Biochemist: The target is the bacterial ribonuclease VapC: MEHALILETTFLIDLEREFVKGENGPAQRFLESHATCRLFITPTIAGELAAGTSLAERGRWERFLSPLRVLPITDDVSWEYGRASRYLRDNGAMIGGNDLWIAATAVAHGVPVVTRNTRHYRRVPGLDVRGYSMDG

The starting design is an antibody Fv: VH: EVQLVQSGAEVKKPGESLKISCKGSGYTSDEYFVGWVRQMPGKGLEWMGIIDPGDSDIRYSPSFQGQVTISADKSITTAYLQWSSLKASDTAMYYCARVELLSQQTYWGQGTLVTVSS VL: DIVMTQTPLSSPVTLGQPASISCRSSQSLENVLGLIYLSWLQQRPGQPPRLLIYDAYDRASGVPDRFSGSGAGTDFTLKISRVEAEDVGVYYCMQLLQMQITFGGGTKVEIK

The predicted pose of the binder on its target:
Amino acid sequence: MEHALILETTFLIDLEREFVKGENGPAQRFLESHATCRLFITPTIAGELAAGTSLAERGRWERFLSPLRVLPITDDVSWEYGRASRYLRDNGAMIGGNDLWIAATAVAHGVPVVTRNTRHYRRVPGLDVRGYSMDG
Amino acid sequence: EVQLVQSGAEVKKPGESLKISCKGSGYTSDEYFVGWVRQMPGKGLEWMGIIDPGDSDIRYSPSFQGQVTISADKSITTAYLQWSSLKASDTAMYYCARVELLSQQTYWGQGTLVTVSS
Amino acid sequence: DIVMTQTPLSSPVTLGQPASISCRSSQSLENVLGLIYLSWLQQRPGQPPRLLIYDAYDRASGVPDRFSGSGAGTDFTLKISRVEAEDVGVYYCMQLLQMQITFGGGTKVEIK
């Protein structure tokens, strides 16, 4: 599991912005320090990218995703979604539906999530959340 | 649909100042850069500079550093190219280009013909 | 700066025959995720440039399938499988890396 990472949408945007600008920023430094890790997205992340205006053309979306592996939504993922949803509801700590699907996928597959939005994801029990801010 | 509309053709004398504009509409993304490109008569495309309107980060081609000023006003989705003192050698067609992050889509303005003659 | 070297300078072609244009960059245009910051532009006589191909392979909206891009690393090719009269113009490779927009020297495609 320490050899795998889920790259959440906000991380992908930050990484591309740094790269296009020719800057060695926190997203690139994070990826460099995890150079041996396998890099994943989830079907929810793929959908968020398709819903964004930047990748609204099908062919471009497919090419953008082609170097990334997609972790599937299995029965285990669905179970973890339901479990996390009940926990968060009972504790008054609900997060957005897309974030919860991403979290459930990560928990079920045992893979950390790399995101700028660490506060929301850290509400989910059993989820390994990685930030990459300038504070280092 | 994204459109870039540039200000109209200009006829100027050497030594005069000029500011031309590029206004975007039909906005599809807030992650983009705007570039300025010169095309001298009968010649190819030359990059002049590029701006990130979100943080005003500006990069100039070495050939144009100190020769022009690039700026943007994000509130009206407009970028500008400015000369403080035009030369006859500045006679050219000037294009703006909007480059969208992630998608790599590029959109081009219709061009602004600048003629500088004595 | 990244230098883009484009060949040939001129490509006179018989209608219906293929054309092939090459572009070489002075350094790799790929990022760590495999995106390729190489585009192809078409400029018809008297018109602004138009995006044809981006990410080395992907056709822009409205571009006919007779246009195709290929390549990796530093070497890229634009092919027109069957040149039509409307394809006359100048073609440029363009790179977008390092917050730069630099161009090849251009290739004039014309009907002979």
């Amino acid at each position: 599991m320490e050899h795998a990472l889920i790259l959440e949408t906000t991380f992908l945007i930050d990484l591309e912005r740094e790269f296009v600008k020719g800057e060695n920023g926190p997203a690139q430094r994070f990826l460099e320090s995890h150079a041996t890790c396998r890099l994943f997205i989830t079907p929810t992340i793929a959908g968020e990218l398709a819903a964004g205006t930047s990748l609204a053309e099908r062919g471009r979306w497919e090419r953008f995703l082609s170097p990334l592996r997609v972790l599937p939504i299995t029965d285990d993922v669905s179970w973890e979604y339901g479990r996390a949803s009940r926990y968060l509801r009972d504790n008054g700590a609900m997060i957005g539906g897309n974030d919860l699907w991403i979290a459930a996928t990560a928990v079920a597959h045992g893979v950390p999530v790399v995101t700028r939005n660490t506060r929301h994801y850290r509400r989910v029990p059993g989820l390994d959340v990685r930030g990459y801010s300038m504070d280092g | 649909e994204v459109q870039l509309v540039q200000s109209g053709a200009e006829v100027k004398k050497p030594g005069e100042s000029l500011k031309i504009s590029c206004k975007g509409s039909g906005y599809t993304s807030d992650e983009y850069f705007v570039g300025w490109v010169r095309q001298m008569p009968g010649k190819g495309l030359e990059w002049m500079g590029i701006i990130d309107p979100g943080d005003s980060d500006i990069r100039y081609s070495p050939s144009f550093q100190g020769q022009v000023t690039i700026s943007a006003d994000k509130s009206i989705t407009t970028a500008y190219l400015q000369w403080s003192s035009l030369k006859a050698s500045d006679t050219a067609m000037y294009y703006c280009a909007r480059v969208e992050l992630l998608s790599q889509q590029t959109y081009w303005g219709q061009g602004t013909l600048v003629t500088v003659s004595s | 700066d990244i230098v883009m070297t484009q060949t040939p300078l001129s490509s006179p072609v018989t209608l219906g025959q293929p054309a092939s244009i090459s572009c070489r960059s002075s350094q790799s245009l790929e990022n760590v995720l495999g995106l390729i910051y190489l585009s192809w532009l078409q400029q018809r006589p008297g018109q602004p440039p138009r995006l044809l191909i981006y990410d080395a392979y992907d056709r822009a909206s409205g571009v006919p399938d007779r246009f195709s891009g290929s390549g990796a690393g530093t070497d890229f090719t634009l092919k027109i499988s069957r040149v039509e009269a409307e394809d006359v113009g100048v073609y440029y490779c363009m790179q977008l890396l390092q917050m730069q927009i630099t161009f090849g020297g251009g290739t004039k495609v014309e009907i002979k």

How does it sit?

Structural biologist: Every structure and binding verdict here comes from computation, not measurement. H: and L: mark the binder's heavy and light chains, each numbered sequentially, and target residues have no prefix.

Binder loops surround the helical stretch from E16 to K21. Acidic heavy-chain residues pair with R17 and K21, while CDR-L1 hydrogen-bonds to E16 and covers F19. CDR-L2 aspartates meet R60 and R63. This design is our first baseline.

Biochemist: What does H:L101V do?

Structural biologist: H:L101, in CDR-H3, rests against E16, R17 and V20. Predicted affinity is about the same, so the baseline stays. Valine keeps E16 and R17 but loses V20, suggesting that this contact is dispensable.

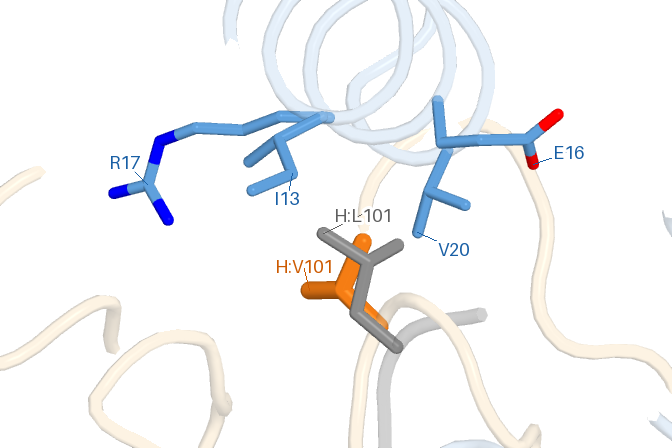
H:L101V beside I13, E16, R17 and V20, with the old side chain gray, the new one orange and target residues blue. Each close-up shows one of several predicted models, with close polar atoms joined by dashes; the text counts only contacts that most of the models share.

Biochemist: And H:R59E with H:L101N?

Structural biologist: This changes the same leucine plus H:R59 in CDR-H2, which bonds to the K21 backbone and pairs with E23. The design is a poorer predicted binder. It has no reliable modelled placement, so repulsion from E23 and lost hydrophobic packing are only possibilities.

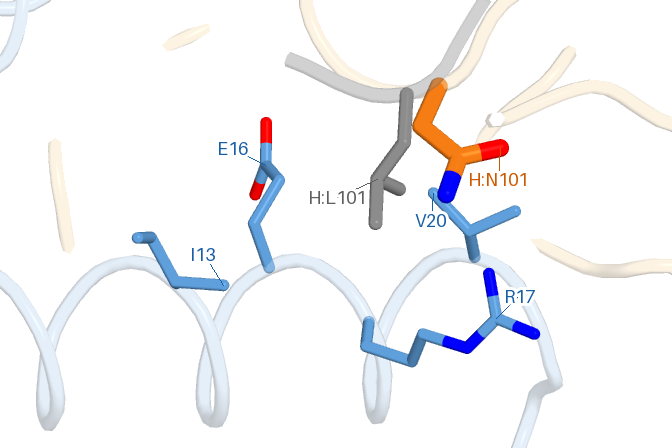
H:L101N with I13, E16, R17 and V20.

Biochemist: What about L:N31S?

Structural biologist: L:N31, in CDR-L1, hydrogen-bonds to E16 and touches F19. Predicted affinity rises sharply, and this becomes the baseline. Serine keeps those contacts, while L:L33 gains F64, L:L35 gains E16, and some heavy-chain packing shifts or disappears. The smaller side chain may let the loop settle more snugly.

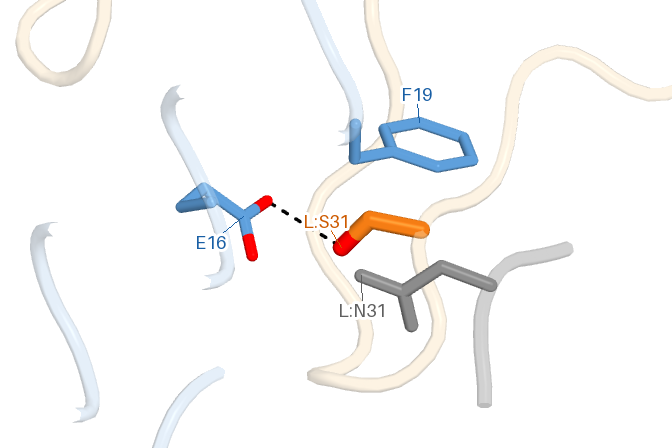
L:N31S with E16 and F19.

Biochemist: How does H:D52W fare?

Structural biologist: H:D52, in CDR-H2, forms salt bridges with R17 and K21. Expected affinity hardly moves, and aspartate stays. Tryptophan lies against those residues instead, while H:F33 loses V20 and K21, so gains and losses may cancel.

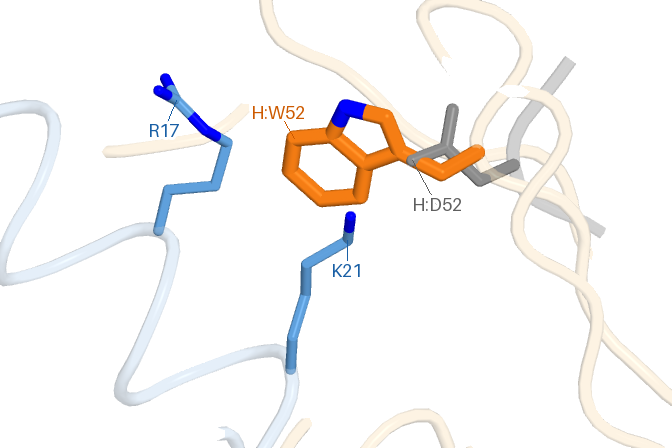
H:D52W with R17 and K21.

Biochemist: And H:Q104Y?

Structural biologist: In the baseline, H:Q104 of CDR-H3 leans on R60. The substitution is expected to reduce affinity. Tyrosine finds no lasting partner, and L:S31 loses its hydrogen bond to E16. Although H:E100 gains S54, the ring may unsettle neighbouring loops.

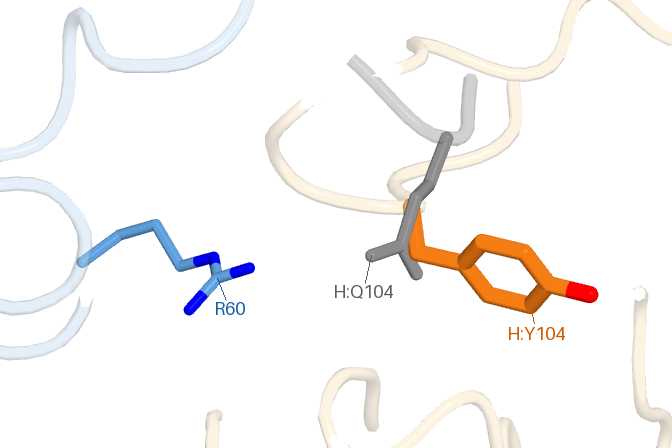
H:Q104Y with R60.

Biochemist: What if H:S103E accompanies H:Q104Y?

Structural biologist: H:S103 touches S54, next to the glutamine on R60. Predicted affinity falls below the baseline's. Glutamate touches T53 and makes a backbone hydrogen bond with R60, while tyrosine only grazes E16 and R60. Since H:Q104Y is unfavourable alone, glutamate's share is unclear.

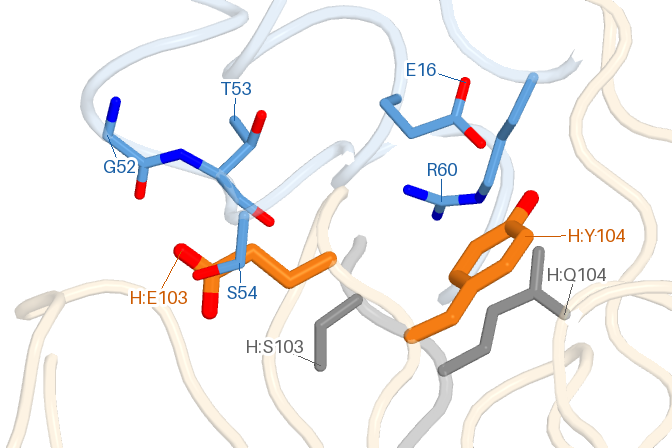
H:S103E and H:Q104Y with E16, T53, S54 and R60.

Biochemist: What happens with L:E30F?

Structural biologist: L:E30, in CDR-L1, only brushes F19. The prediction is essentially unchanged, as is the baseline. Phenylalanine also just skims F19, probably too far out to bury its ring.

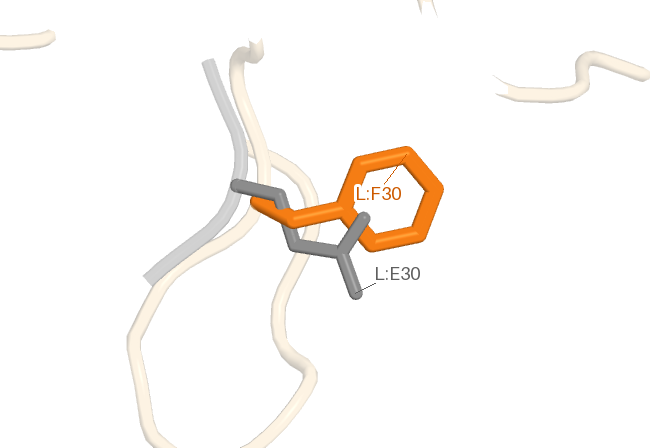
L:E30F, with no target residue close enough to draw.

Biochemist: And H:D52Y with L:V32F?

Structural biologist: H:D52 pairs with R17 and K21, while L:V32 in CDR-L1 scarcely reaches target L31 and P67. This design is a better predicted binder, and both substitutions carry forward. Tyrosine lies along R17 and K21 and hydrogen-bonds to R17. Phenylalanine settles against target L31 and L39, plausibly filling hydrophobic space that valine leaves open. Either or both could supply the gain.

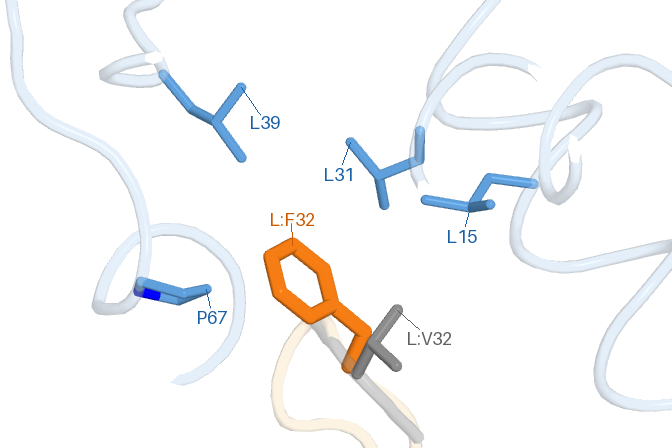
L:V32F with target L15, L31, L39 and P67.

Biochemist: What does L:L97I do?

Structural biologist: L:L97, in CDR-L3, contacts F19 and V20. Isoleucine is expected to enhance affinity and joins the baseline. It retains only F19, so the contacts do not explain the improvement.

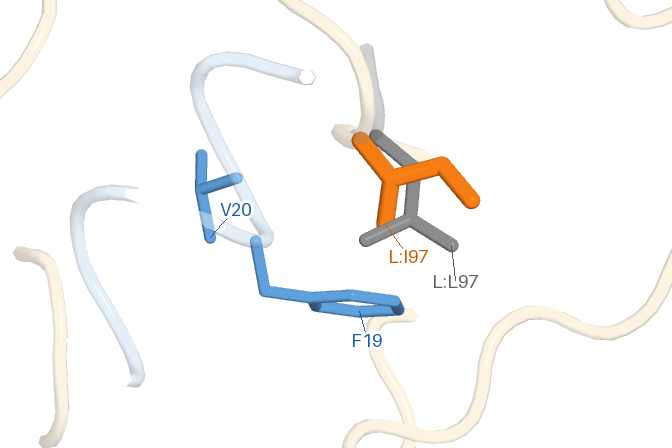
L:L97I with F19 and V20.

Biochemist: How about H:S103Y?

Structural biologist: H:S103 still sits against S54. Predicted affinity falls. Tyrosine reaches T53 and R60, with a backbone hydrogen bond to R60, but both it and H:L102 lose S54. A small residue may seat this loop better.

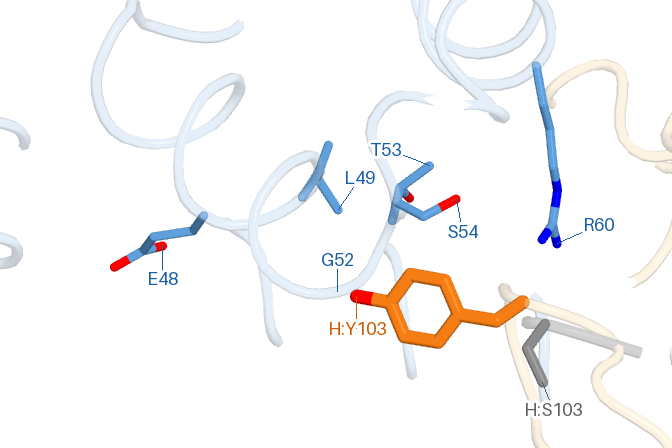
H:S103Y with T53, S54, R60 and nearby target residues.

Biochemist: And H:E31Y?

Structural biologist: H:E31, in CDR-H1, forms a salt bridge with R17. The result is a poorer predicted binder. Tyrosine touches I13 and hydrogen-bonds to R116, but the salt bridge goes, along with the bond from H:Y52 to R17. Holding R17 appears to be worth more than the new contacts.

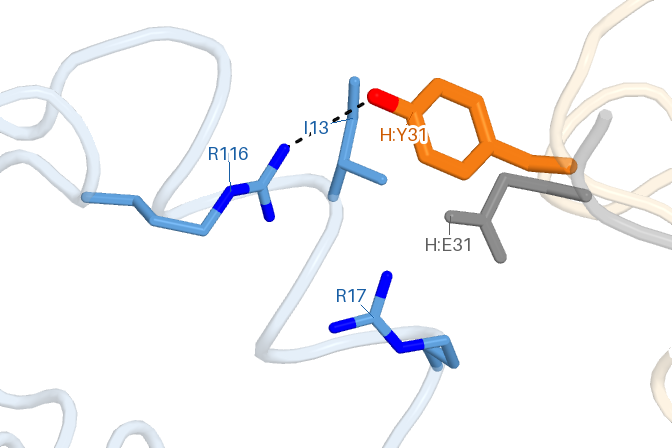
H:E31Y with I13, R17 and R116.

Biochemist: What about L:Y57S?

Structural biologist: L:Y57, in CDR-L2, now makes only glancing contact with R63. Predicted affinity holds roughly steady, and the baseline keeps tyrosine. Serine has no persistent target contact, so the ring probably contributes little.

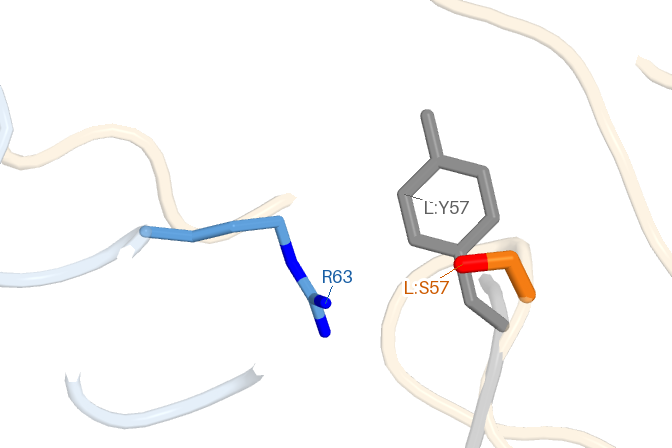
L:Y57S with R63.

Biochemist: And H:L102M with L:F32V?

Structural biologist: H:L102, in CDR-H3, contacts E16 and S54 and makes a backbone hydrogen bond with R60. L:F32 nestles against target L15, L31 and L39. Expected affinity is similar, so the baseline stands. Methionine keeps E16 and R60 and trades S54 for I13 and F64, while valine retains only target L31. The methionine might offset the lost ring, or both changes might matter little.

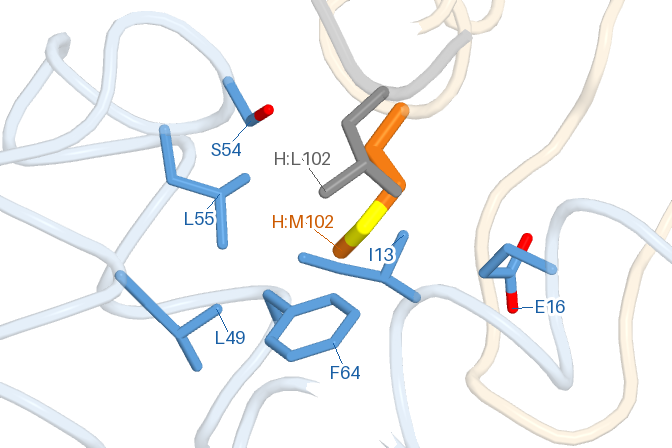
H:L102M with I13, E16, S54, F64 and nearby target residues.

Biochemist: What does L:S31N do in this setting?

Structural biologist: L:S31 hydrogen-bonds to E16 and touches F19. Predicted affinity falls steeply, so serine stays. Asparagine makes the same contacts, but L:L33 loses target L12 and E16. This again suggests that size here governs how the neighbouring loop residues fit.

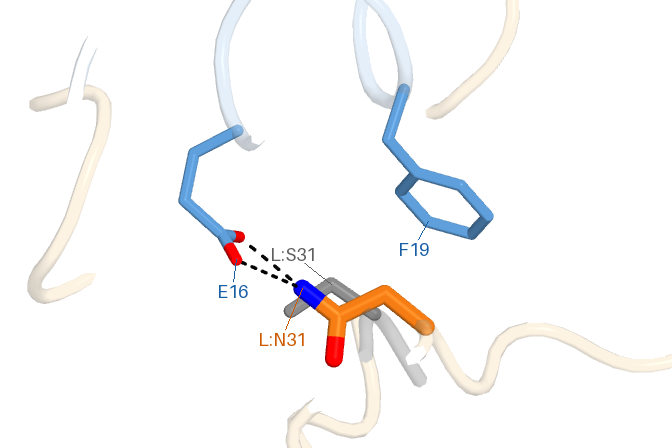
L:S31N with E16 and F19.

Biochemist: How does H:Y52A with L:D55S fare?

Structural biologist: H:Y52 engages R17 and K21, while L:D55 in CDR-L2 forms salt bridges with R60 and R63. Together the substitutions are expected to reduce affinity. Alanine makes no stable contact, and serine offers only a hydrogen bond to R60. Both losses could matter, but their effects cannot be separated.

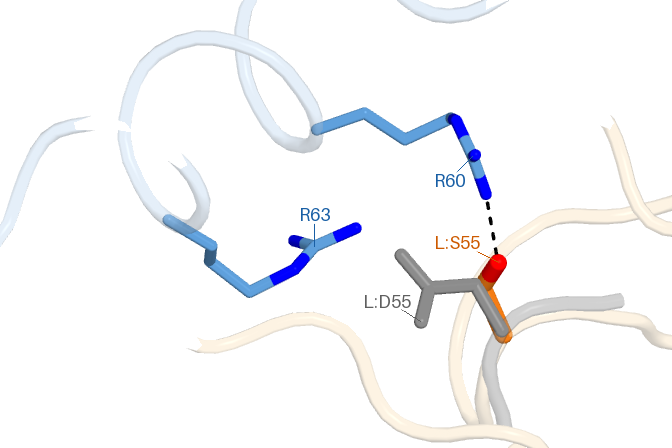
L:D55S with R60 and R63.

Biochemist: And L:L29I?

Structural biologist: L:L29, in CDR-L1, hardly reaches F19. There is no appreciable change in predicted affinity, and leucine stays. Isoleucine is equally peripheral, which probably explains the tolerance.

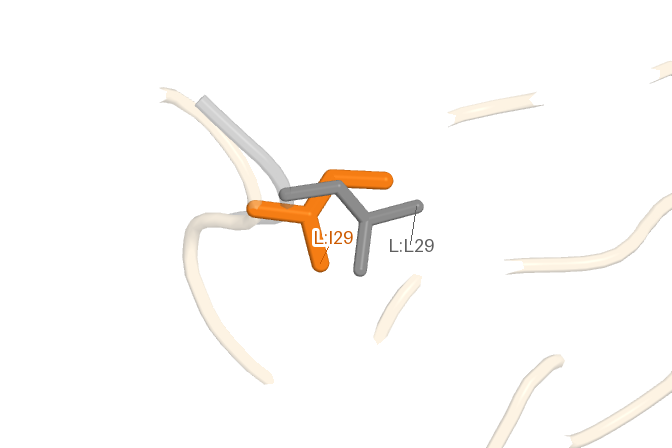
L:L29I, with no target residue near enough to show.

Biochemist: Which design ranks best overall?

Structural biologist: The one carrying H:D52Y, L:N31S, L:V32F and L:L97I: VH: EVQLVQSGAEVKKPGESLKISCKGSGYTSDEYFVGWVRQMPGKGLEWMGIIYPGDSDIRYSPSFQGQVTISADKSITTAYLQWSSLKASDTAMYYCARVELLSQQTYWGQGTLVTVSS VL: DIVMTQTPLSSPVTLGQPASISCRSSQSLESFLGLIYLSWLQQRPGQPPRLLIYDAYDRASGVPDRFSGSGAGTDFTLKISRVEAEDVGVYYCMQLIQMQITFGGGTKVEIK

It is a far better predicted binder than the start, and its interface is modelled with confidence.

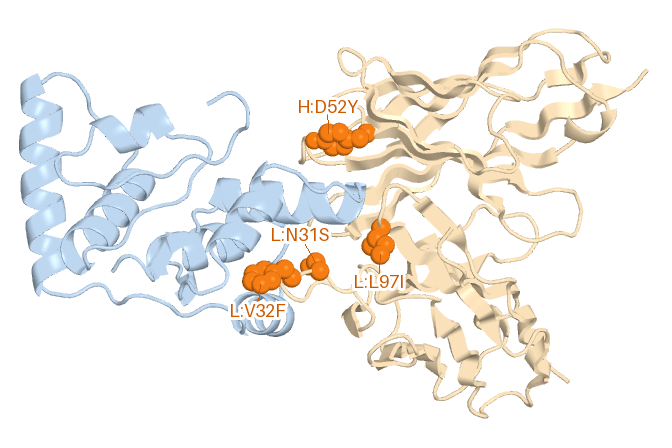
The final complex, with the target pale blue, the binder pale orange and side chains that differ from the start as orange spheres.

Biochemist: So what does this target want from a binder?

Structural biologist: Most clearly, the predictions favor a small hydrogen-bonding residue facing E16, namely L:S31, with L:L33 and L:L35 supplying hydrophobic packing nearby. L:Y37 also holds E16, and the CDR-L3 backbone bonds to V20. Against F19, L:I97 is preferred to leucine.

They also favor the aromatic pair of H:Y52, along R17 and K21, and L:F32, against the target's leucines, though neither is shown to help alone. Acidic side chains complement the basic residues: H:E31 for R17, H:D55 and H:D57 for K21, and L:D55 and L:D58 for R60 and R63.

The predictions argue against asparagine in place of L:S31, tyrosine in place of H:E31, H:S103 or H:Q104, and stripping the target's basic residues of their partners. Substitutions at the fringe, such as at L:L29, L:E30 and L:Y57, offer little.